Reading mutations in a minibinder for 2-C-methyl-D-erythritol 2,4-cyclodiphosphate synthase

The target, this synthase from Thermodesulfobacteriota: MNFKVSIGFDLHKLVPGRKLKLCGIEIPFEKGLLGHSDGDVGLHALIDAMLSASGLPDIGTIFSDKDPQYKDIDSIKLLEKTLELVEKKGFKISQIDLTFICDKPKLSPFYEKMKNLLSEKLKIDPSNIGIKAKTTEGLMESLQIEAIACFCLVVLTK

The starting binder, 63 residues long: DRARLIRAAIDRQRQLMEQFAEDILRDPYELGIDDFSVSMTEVYELDEDGEVVQVSARRRLRR

The predicted pose of the binder on its target:
Amino acid sequence: MNFKVSIGFDLHKLVPGRKLKLCGIEIPFEKGLLGHSDGDVGLHALIDAMLSASGLPDIGTIFSDKDPQYKDIDSIKLLEKTLELVEKKGFKISQIDLTFICDKPKLSPFYEKMKNLLSEKLKIDPSNIGIKAKTTEGLMESLQIEAIACFCLVVLTK
Amino acid sequence: DRARLIRAAIDRQRQLMEQFAEDILRDPYELGIDDFSVSMTEVYELDEDGEVVQVSARRRLRR
């Protein structure tokens, strides 16, 4: 039995004028994440972790930001395509764990919706999906930085 | 075997989280300017001797 564990990380700048989407869920907030897609930092970290563990090119190579078909695309669509590629390589996902670094807004009211959507799209039991968040305890504010990051740990078998 | 691999990756992720401000926020592409994102991946498996090995590492900065 062959196991791989992948760590993915993604960070996007918060800007006014965009909707905030995390793990496919729209979060009420006055700013959203900057990106060529919808900027969903949770899904991007997850997608990159899945691609890298499968020996595939990174998200920006497979879903080029220079290709008009991906402009403003819902990152859930990218996740669906990524799962197809991963499965064609013979990998199965047994567990995922997402840790957001997010000072504002609070994400815990949305964890159940995030887990349910990921469970549906990835066809894994919600008990194998972990979602939590941490703050920077004022560090980003002191550095005048507005961003959200996500670490994603993925366990794959082949 | 599996438990050792998962524990090693969890410990590595914790290390990265503790160093987040020093390693990522102080990057020359600092977040206080233009369009910006940072991404990284690391992949781990067990070799034939049962030791944890890093088999991939990637980093990408966009402006």

The binder's helix lies across a largely nonpolar sheet that includes target Phe9 and Phe151. Its first strand pairs with the target strand running from Val5 to Leu11, and its second reaches toward target Ser52 and Asp58. All structures and binding outcomes here are computed, not measured. Each mutant is compared with its parent, the best design so far, and mutated residues always belong to the binder.

Would I regret ordering Met17 to Ile, Phe36 to Arg and Leu46 to Phe? Helix residue Met17 rests on target Thr99 and Phe151, while the other two only graze the target.

Prediction: Probably; binding gets much worse. Ile17 adds target Lys134, and Phe46 pairs with target Phe3, but Leu5 slips off target Lys4 and Val5. The helix may be displaced, though no single mutation can be blamed.

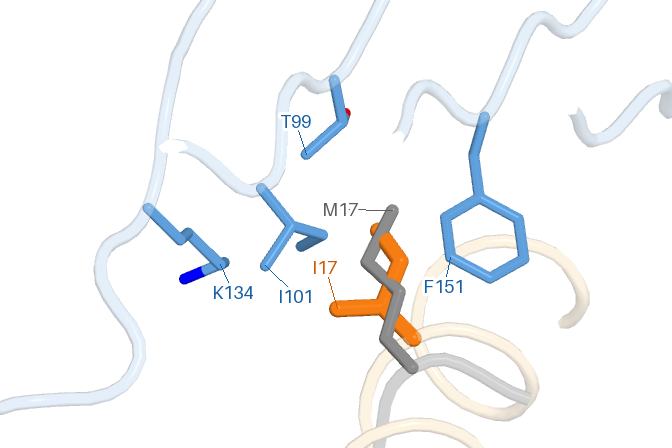
Met17 to Ile, with the old side chain gray, the new one orange, and target Thr99, Ile101, Lys134 and Phe151 blue. Here and below, any dashes link polar atoms that lie close in one sampled model; the description keeps to bonds found in a majority of the models.

True or false: Arg2 to Leu, Leu5 to Tyr and Tyr44 to Phe together loosen binding? Arg2 touches target Phe3, Leu5 covers target Phe3 through Val5, and Tyr44 pairs with that valine's backbone.

Prediction: True, the mutant binds less tightly. Leu2 and Phe44 gain nonpolar contacts, but Tyr5 keeps only target Val5, and Arg58 leaves target Ser52 and Leu56. The losses may outweigh the added packing.

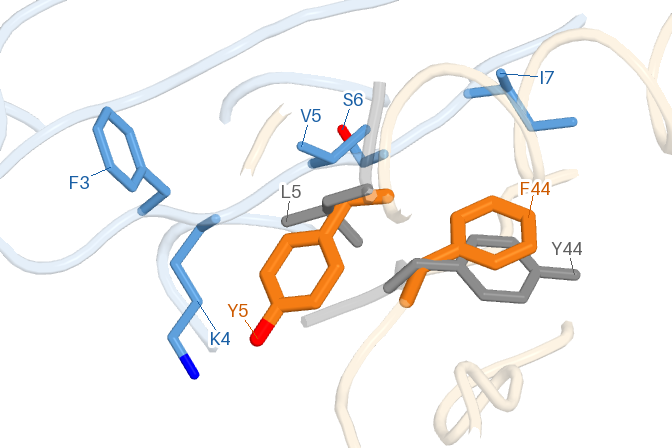
Leu5 to Tyr and Tyr44 to Phe beside target Phe3 through Ile7.

Do Glu42 to Asn, Arg58 to Ala and Arg62 to Tyr give a firmer hold? Glu42 pairs with target Ile7, Arg58 contacts target Ser52 and Leu56, and Arg62 forms a salt bridge with target Asp65.

Prediction: No, a far weaker one. Asn42 keeps the backbone pairing, Ala58 loses touch, and Tyr62 trades the salt bridge for a hydrogen bond to target Asp10. Removing two arginines near an acidic surface plausibly hurts.

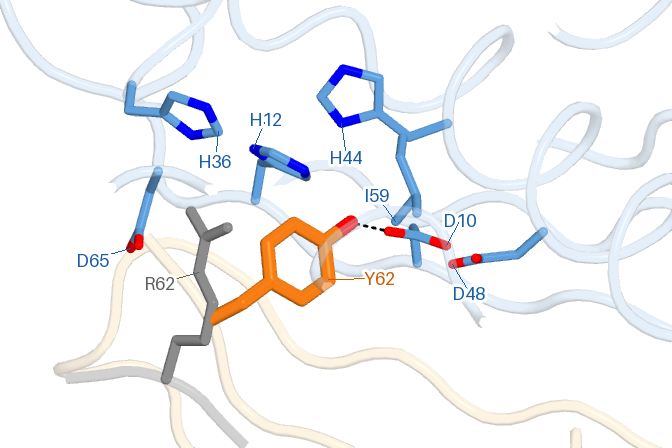
Arg62 to Tyr near target Asp10, His36, Asp48 and Asp65.

Is Arg2 to Leu alone something I'd regret? Arg2 lies against target Phe3 at the start of the helix.

Prediction: Not really; binding is about unchanged, and the parent stays. Leu2 touches the same ring, suggesting that either side chain's carbons will do.

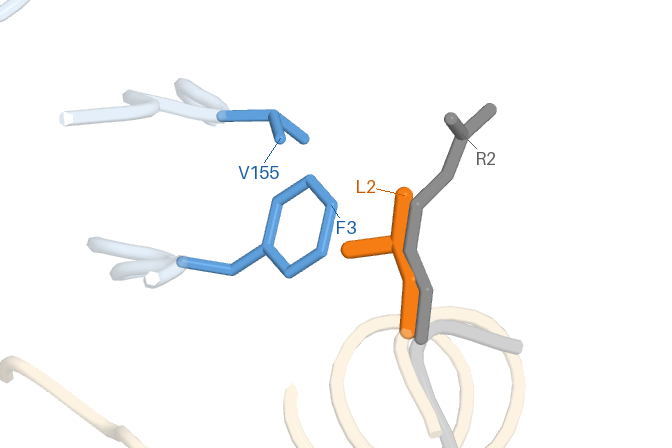
Arg2 to Leu with target Phe3 and Val155.

True or false: Leu5 to Tyr alone weakens binding? Leu5 nestles against target Phe3, Lys4 and Val5.

Prediction: True, and by a lot. Tyr5 hydrogen-bonds to the backbone of target Phe3, but Ile6 loses target Val155 and Val43 loses target Lys4. The larger ring probably disturbs the packing around it.

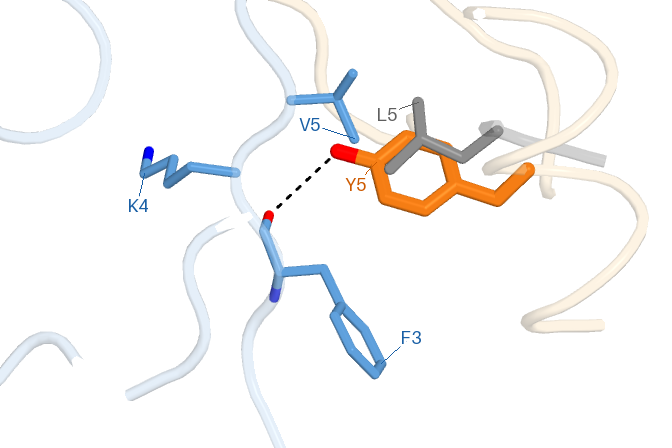
Leu5 to Tyr with target Phe3, Lys4 and Val5.

Is the target held more firmly with Arg2 to Leu, Asp34 to Glu and Ser39 to Thr? Arg2 touches target Phe3, loop residue Asp34 makes a backbone hydrogen bond with target Lys13, and Ser39 skims target Phe9, Asp10 and Asp48.

Prediction: Yes, more firmly, and this becomes the parent. The mutated positions keep their contacts, which leaves the gain largely unexplained, although Val38 now reaches target Phe9. Threonine favors strands and may steady this one.

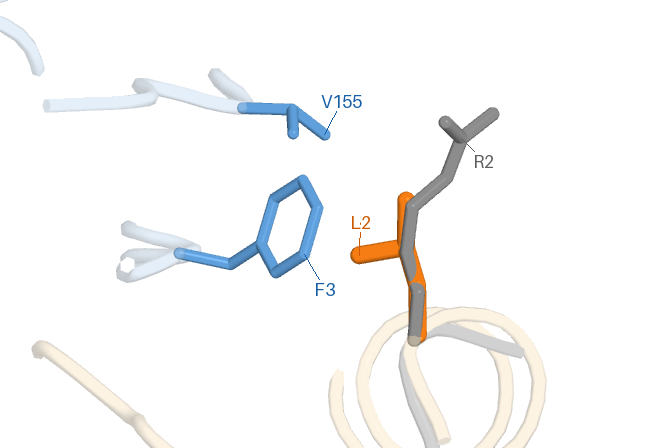
Arg2 to Leu, as part of the triple mutant, with target Phe3 and Val155.

Would I regret Ile10 to Arg, Ile24 to Tyr, Met40 to Gln and Arg63 to Lys? Ile24 and Met40 lean on target Phe9, while Ile10 and Arg63 only brush target Leu153 and Asp65, respectively.

Prediction: No, binding improves, and all four carry forward. Arg10 forms a salt bridge with target Asp97, Tyr24 and Gln40 stay on Phe9, and Lys63 has no lasting contact. The new charge pair is a plausible contributor, but is not tested alone.

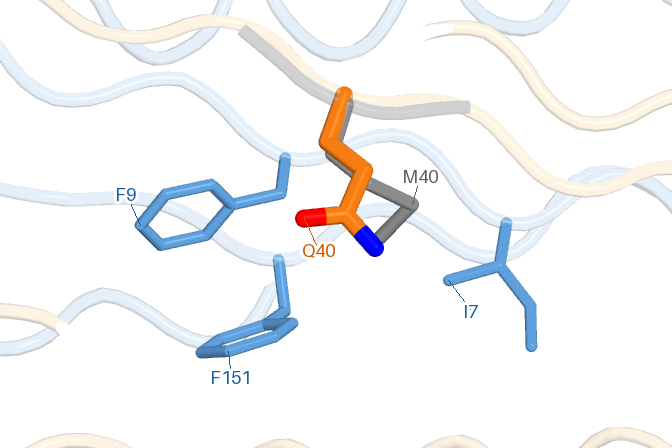
Met40 to Gln with target Ile7, Phe9 and Phe151.

True or false: Ile6 to Val, Met17 to Phe and Arg60 to Tyr bind less tightly than this parent? Ile6 meets target Val155, Met17 meets target Thr99 and Phe151, and Arg60 forms a salt bridge with target Asp58.

Prediction: True, binding is weaker. Val6 hardly reaches the target, Phe17 leaves Thr99 for target Ile101 and Lys134, and Tyr60 swaps the salt bridge for a hydrogen bond to target Asp48. A poorer helix fit could be responsible.

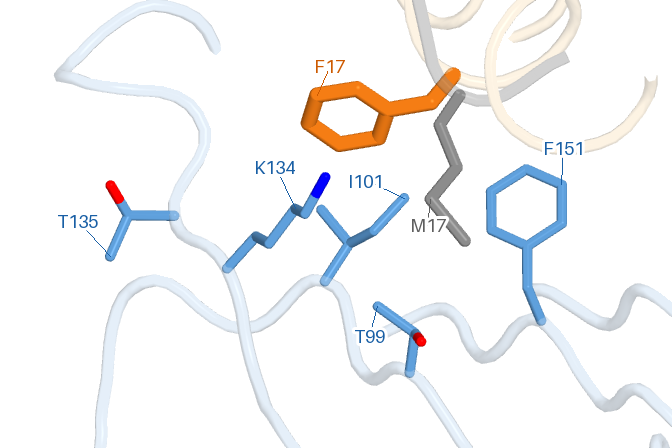
Met17 to Phe among target Thr99, Ile101, Lys134 and Phe151.

Do Gln13 to Arg, Phe36 to Trp and Arg58 to Tyr strengthen the grip? Gln13 touches target Ile7 and Phe151, Phe36 touches target Lys13 and Leu34, and Arg58 touches target Ser52, Leu56 and Asp58.

Prediction: No, they weaken it. Trp36 shifts to target Leu11, and Tyr58 holds only Asp58. Arg13 takes target Asp97 from Arg10 and sits near the positive target Lys132, so it may add repulsion while merely relocating a salt bridge.

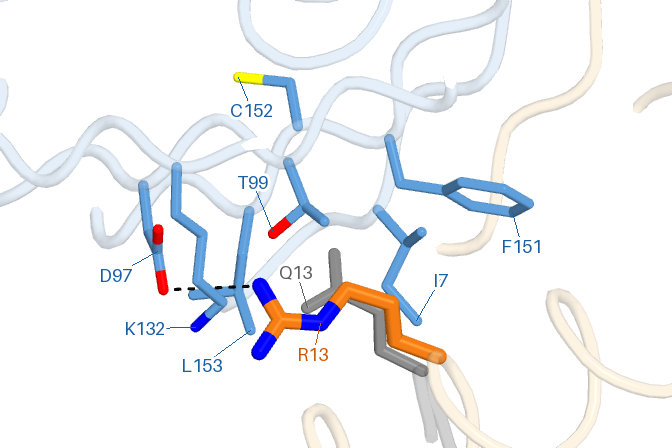
Gln13 to Arg near target Asp97, Lys132 and Phe151.

Is Phe20 to Val an order I'd regret? Midway along the helix, Phe20 sits among target Phe9, Leu11, Ile101, Ala149 and Phe151.

Prediction: Probably; binding gets worse. Val20 retains only the target's Phe9 and Phe151. It is nonpolar too, but appears too small to fill this pocket.

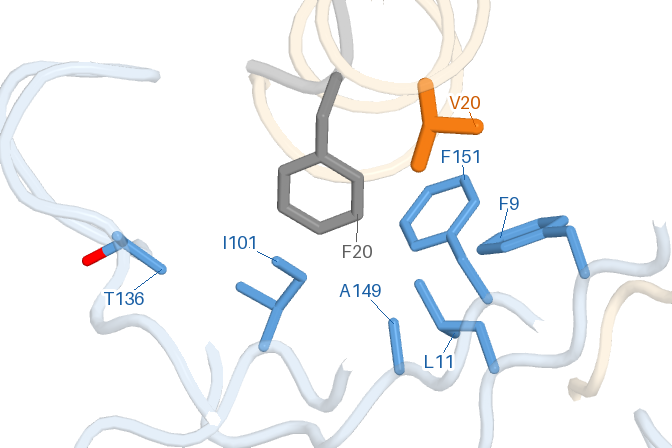
Phe20 to Val among target Phe9, Leu11, Ile101, Ala149 and Phe151.

True or false: Gln40 to Ala loosens binding? Gln40 touches target Phe9 and pairs with its backbone.

Prediction: False; binding is roughly equal, and Gln40 stays. Ala40 preserves both interactions, so the longer side chain seems to add little.

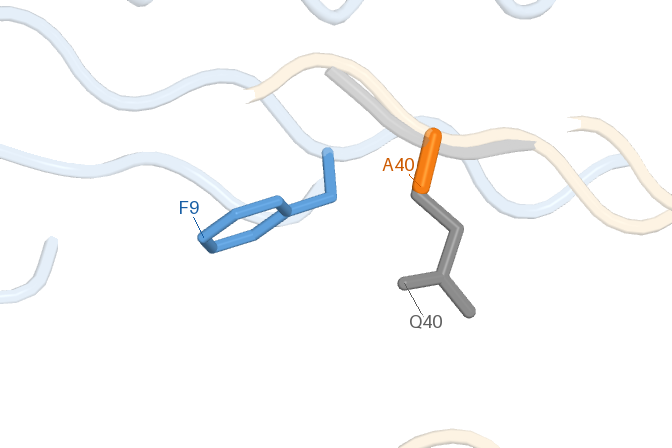
Gln40 to Ala beside target Phe9.

Does Arg60 to Thr leave the target more firmly bound? On the second strand, Arg60 bridges to target Asp58 and touches target Gly60.

Prediction: No, about as firmly, so the parent stands. Thr60 scarcely reaches Asp58. The salt bridge seems dispensable, perhaps because water competes for these charges.

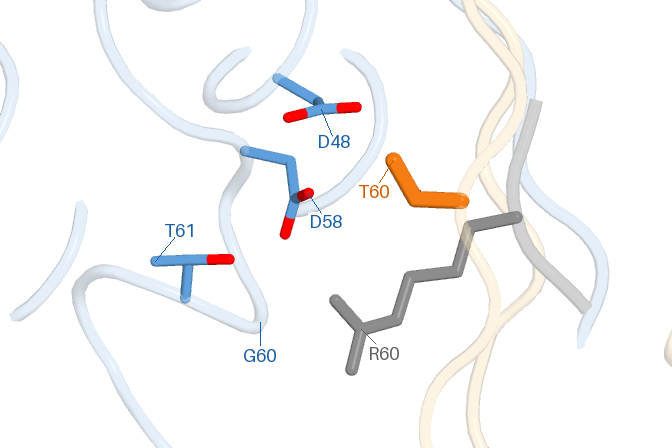
Arg60 to Thr near target Asp48, Asp58, Gly60 and Thr61.

Would I regret Arg12 to Lys, Phe20 to Tyr and Leu25 to Asn? Arg12 lies on target Ile7, Phe20 fills its pocket, and Leu25 covers target Leu139, Met140 and Ile145.

Prediction: Probably; binding drops sharply. Lys12 keeps Ile7, but Tyr20 loses target Leu11, Ile101 and Ala149, and Asn25 only grazes Leu139. Polar groups likely suit these greasy surfaces poorly, though the effects cannot be separated.

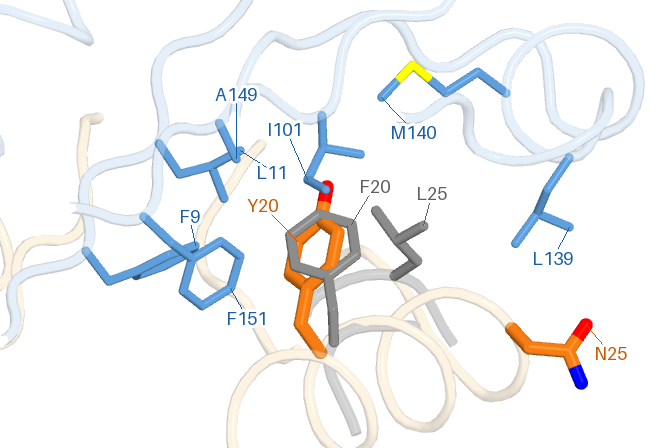
Phe20 to Tyr and Leu25 to Asn near target Phe9, Ile101, Leu139 and Met140.

True or false: Leu16 to Tyr, Phe20 to Lys, Ala21 to Val and Leu25 to Tyr weaken binding? Leu16 touches target Phe151, Phe20 occupies the pocket beside it, Ala21 skims target Leu139, and Leu25 rests on that leucine and its neighbors.

Prediction: True, binding is far weaker. Both tyrosines broaden their contacts and Val21 changes little, but Lys20 holds only target Phe9. Extra packing elsewhere apparently cannot offset a charge at this nonpolar position.

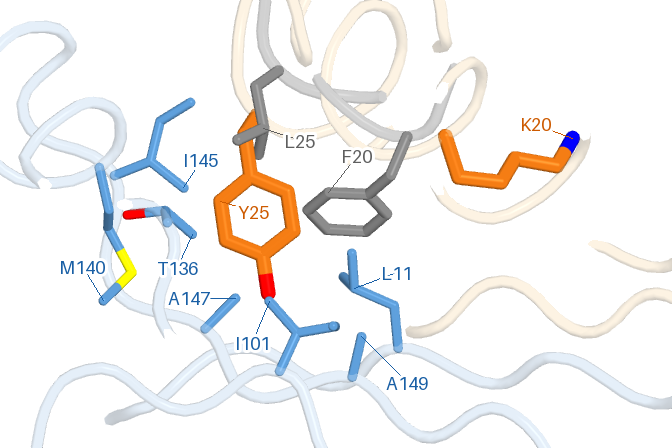
Leu25 to Tyr and Phe20 to Lys near target Leu11, Ile101, Met140 and Ile145.

Is the hold firmer with Gln40 to Met, Thr41 to Ile, Glu42 to Pro and Tyr44 to Asp? Gln40, Glu42 and Tyr44 pair with target Phe9, Ile7 and Val5, respectively, and Thr41 hydrogen-bonds to target Ser52.

Prediction: No, it is much weaker, and the model finds no reliable placement for the binder. Proline lacks the backbone NH used in strand pairing, and isoleucine lacks threonine's hydroxyl, so either could undermine this edge.

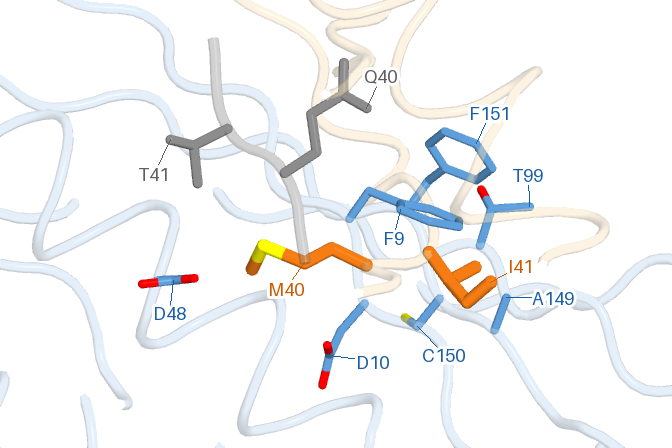
Gln40 to Met and Thr41 to Ile, laid onto the parent's pose, near target Phe9, Asp10 and Asp48.

Is Ser37 to Glu something I'd regret ordering? Early in the first strand, Ser37 touches target His12.

Prediction: No, it improves binding and is kept. Glu37 itself only brushes target Gly60. Val38 loses its backbone pairing with target Leu11, while Ile33 gains one with target Lys13, and Tyr24 and Leu25 reach target Ala147 and Leu143, respectively. The benefit may come from the binder settling differently.

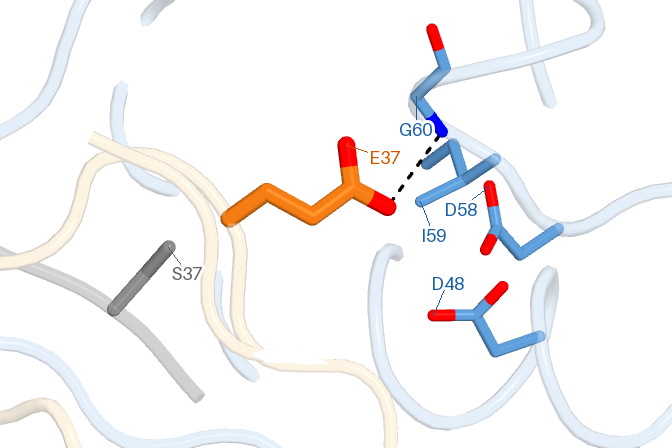
Ser37 to Glu, with the old binder laid onto the new pose, near target Asp48, Asp58, Ile59 and Gly60.

This mutant is the best overall, predicted to bind far better than the start. It carries Leu2, Arg10, Tyr24, Glu34, Glu37, Thr39, Gln40 and Lys63.

Its sequence: DLARLIRAARDRQRQLMEQFAEDYLRDPYELGIEDFEVTQTEVYELDEDGEVVQVSARRRLRK

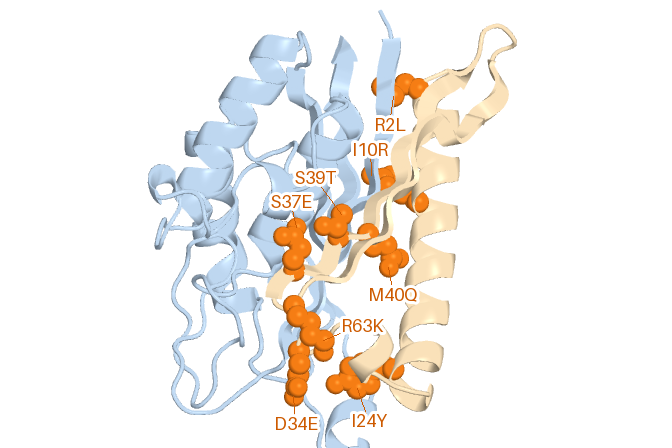
The final complex, target pale blue and binder pale orange, with side chains that differ from the start as orange spheres.

What does this target want? The predictions favor a nonpolar helix face, with leucine at binder position 5 against target Phe3 and Val5, and phenylalanine at 20 in the pocket by target Phe9 and Ile101. The best model also keeps Met17 on target Phe151, sets Tyr24 and Leu25 against target Leu139 and Leu143, and pairs Arg10 with target Asp97, though none of these is tested alone.

They also favor intact backbone pairing at binder positions 40, 42 and 44, with Thr41 and Arg58 beside target Ser52, and glutamate over serine at 37. Positions 2, 40 and 60 tolerate the single substitutions tried. The predictions argue against tyrosine at 5 and a small side chain at 20. Less certainly, from combined mutations, they discourage polar groups at 20, proline in the pairing strand and a positive charge next to target Lys132.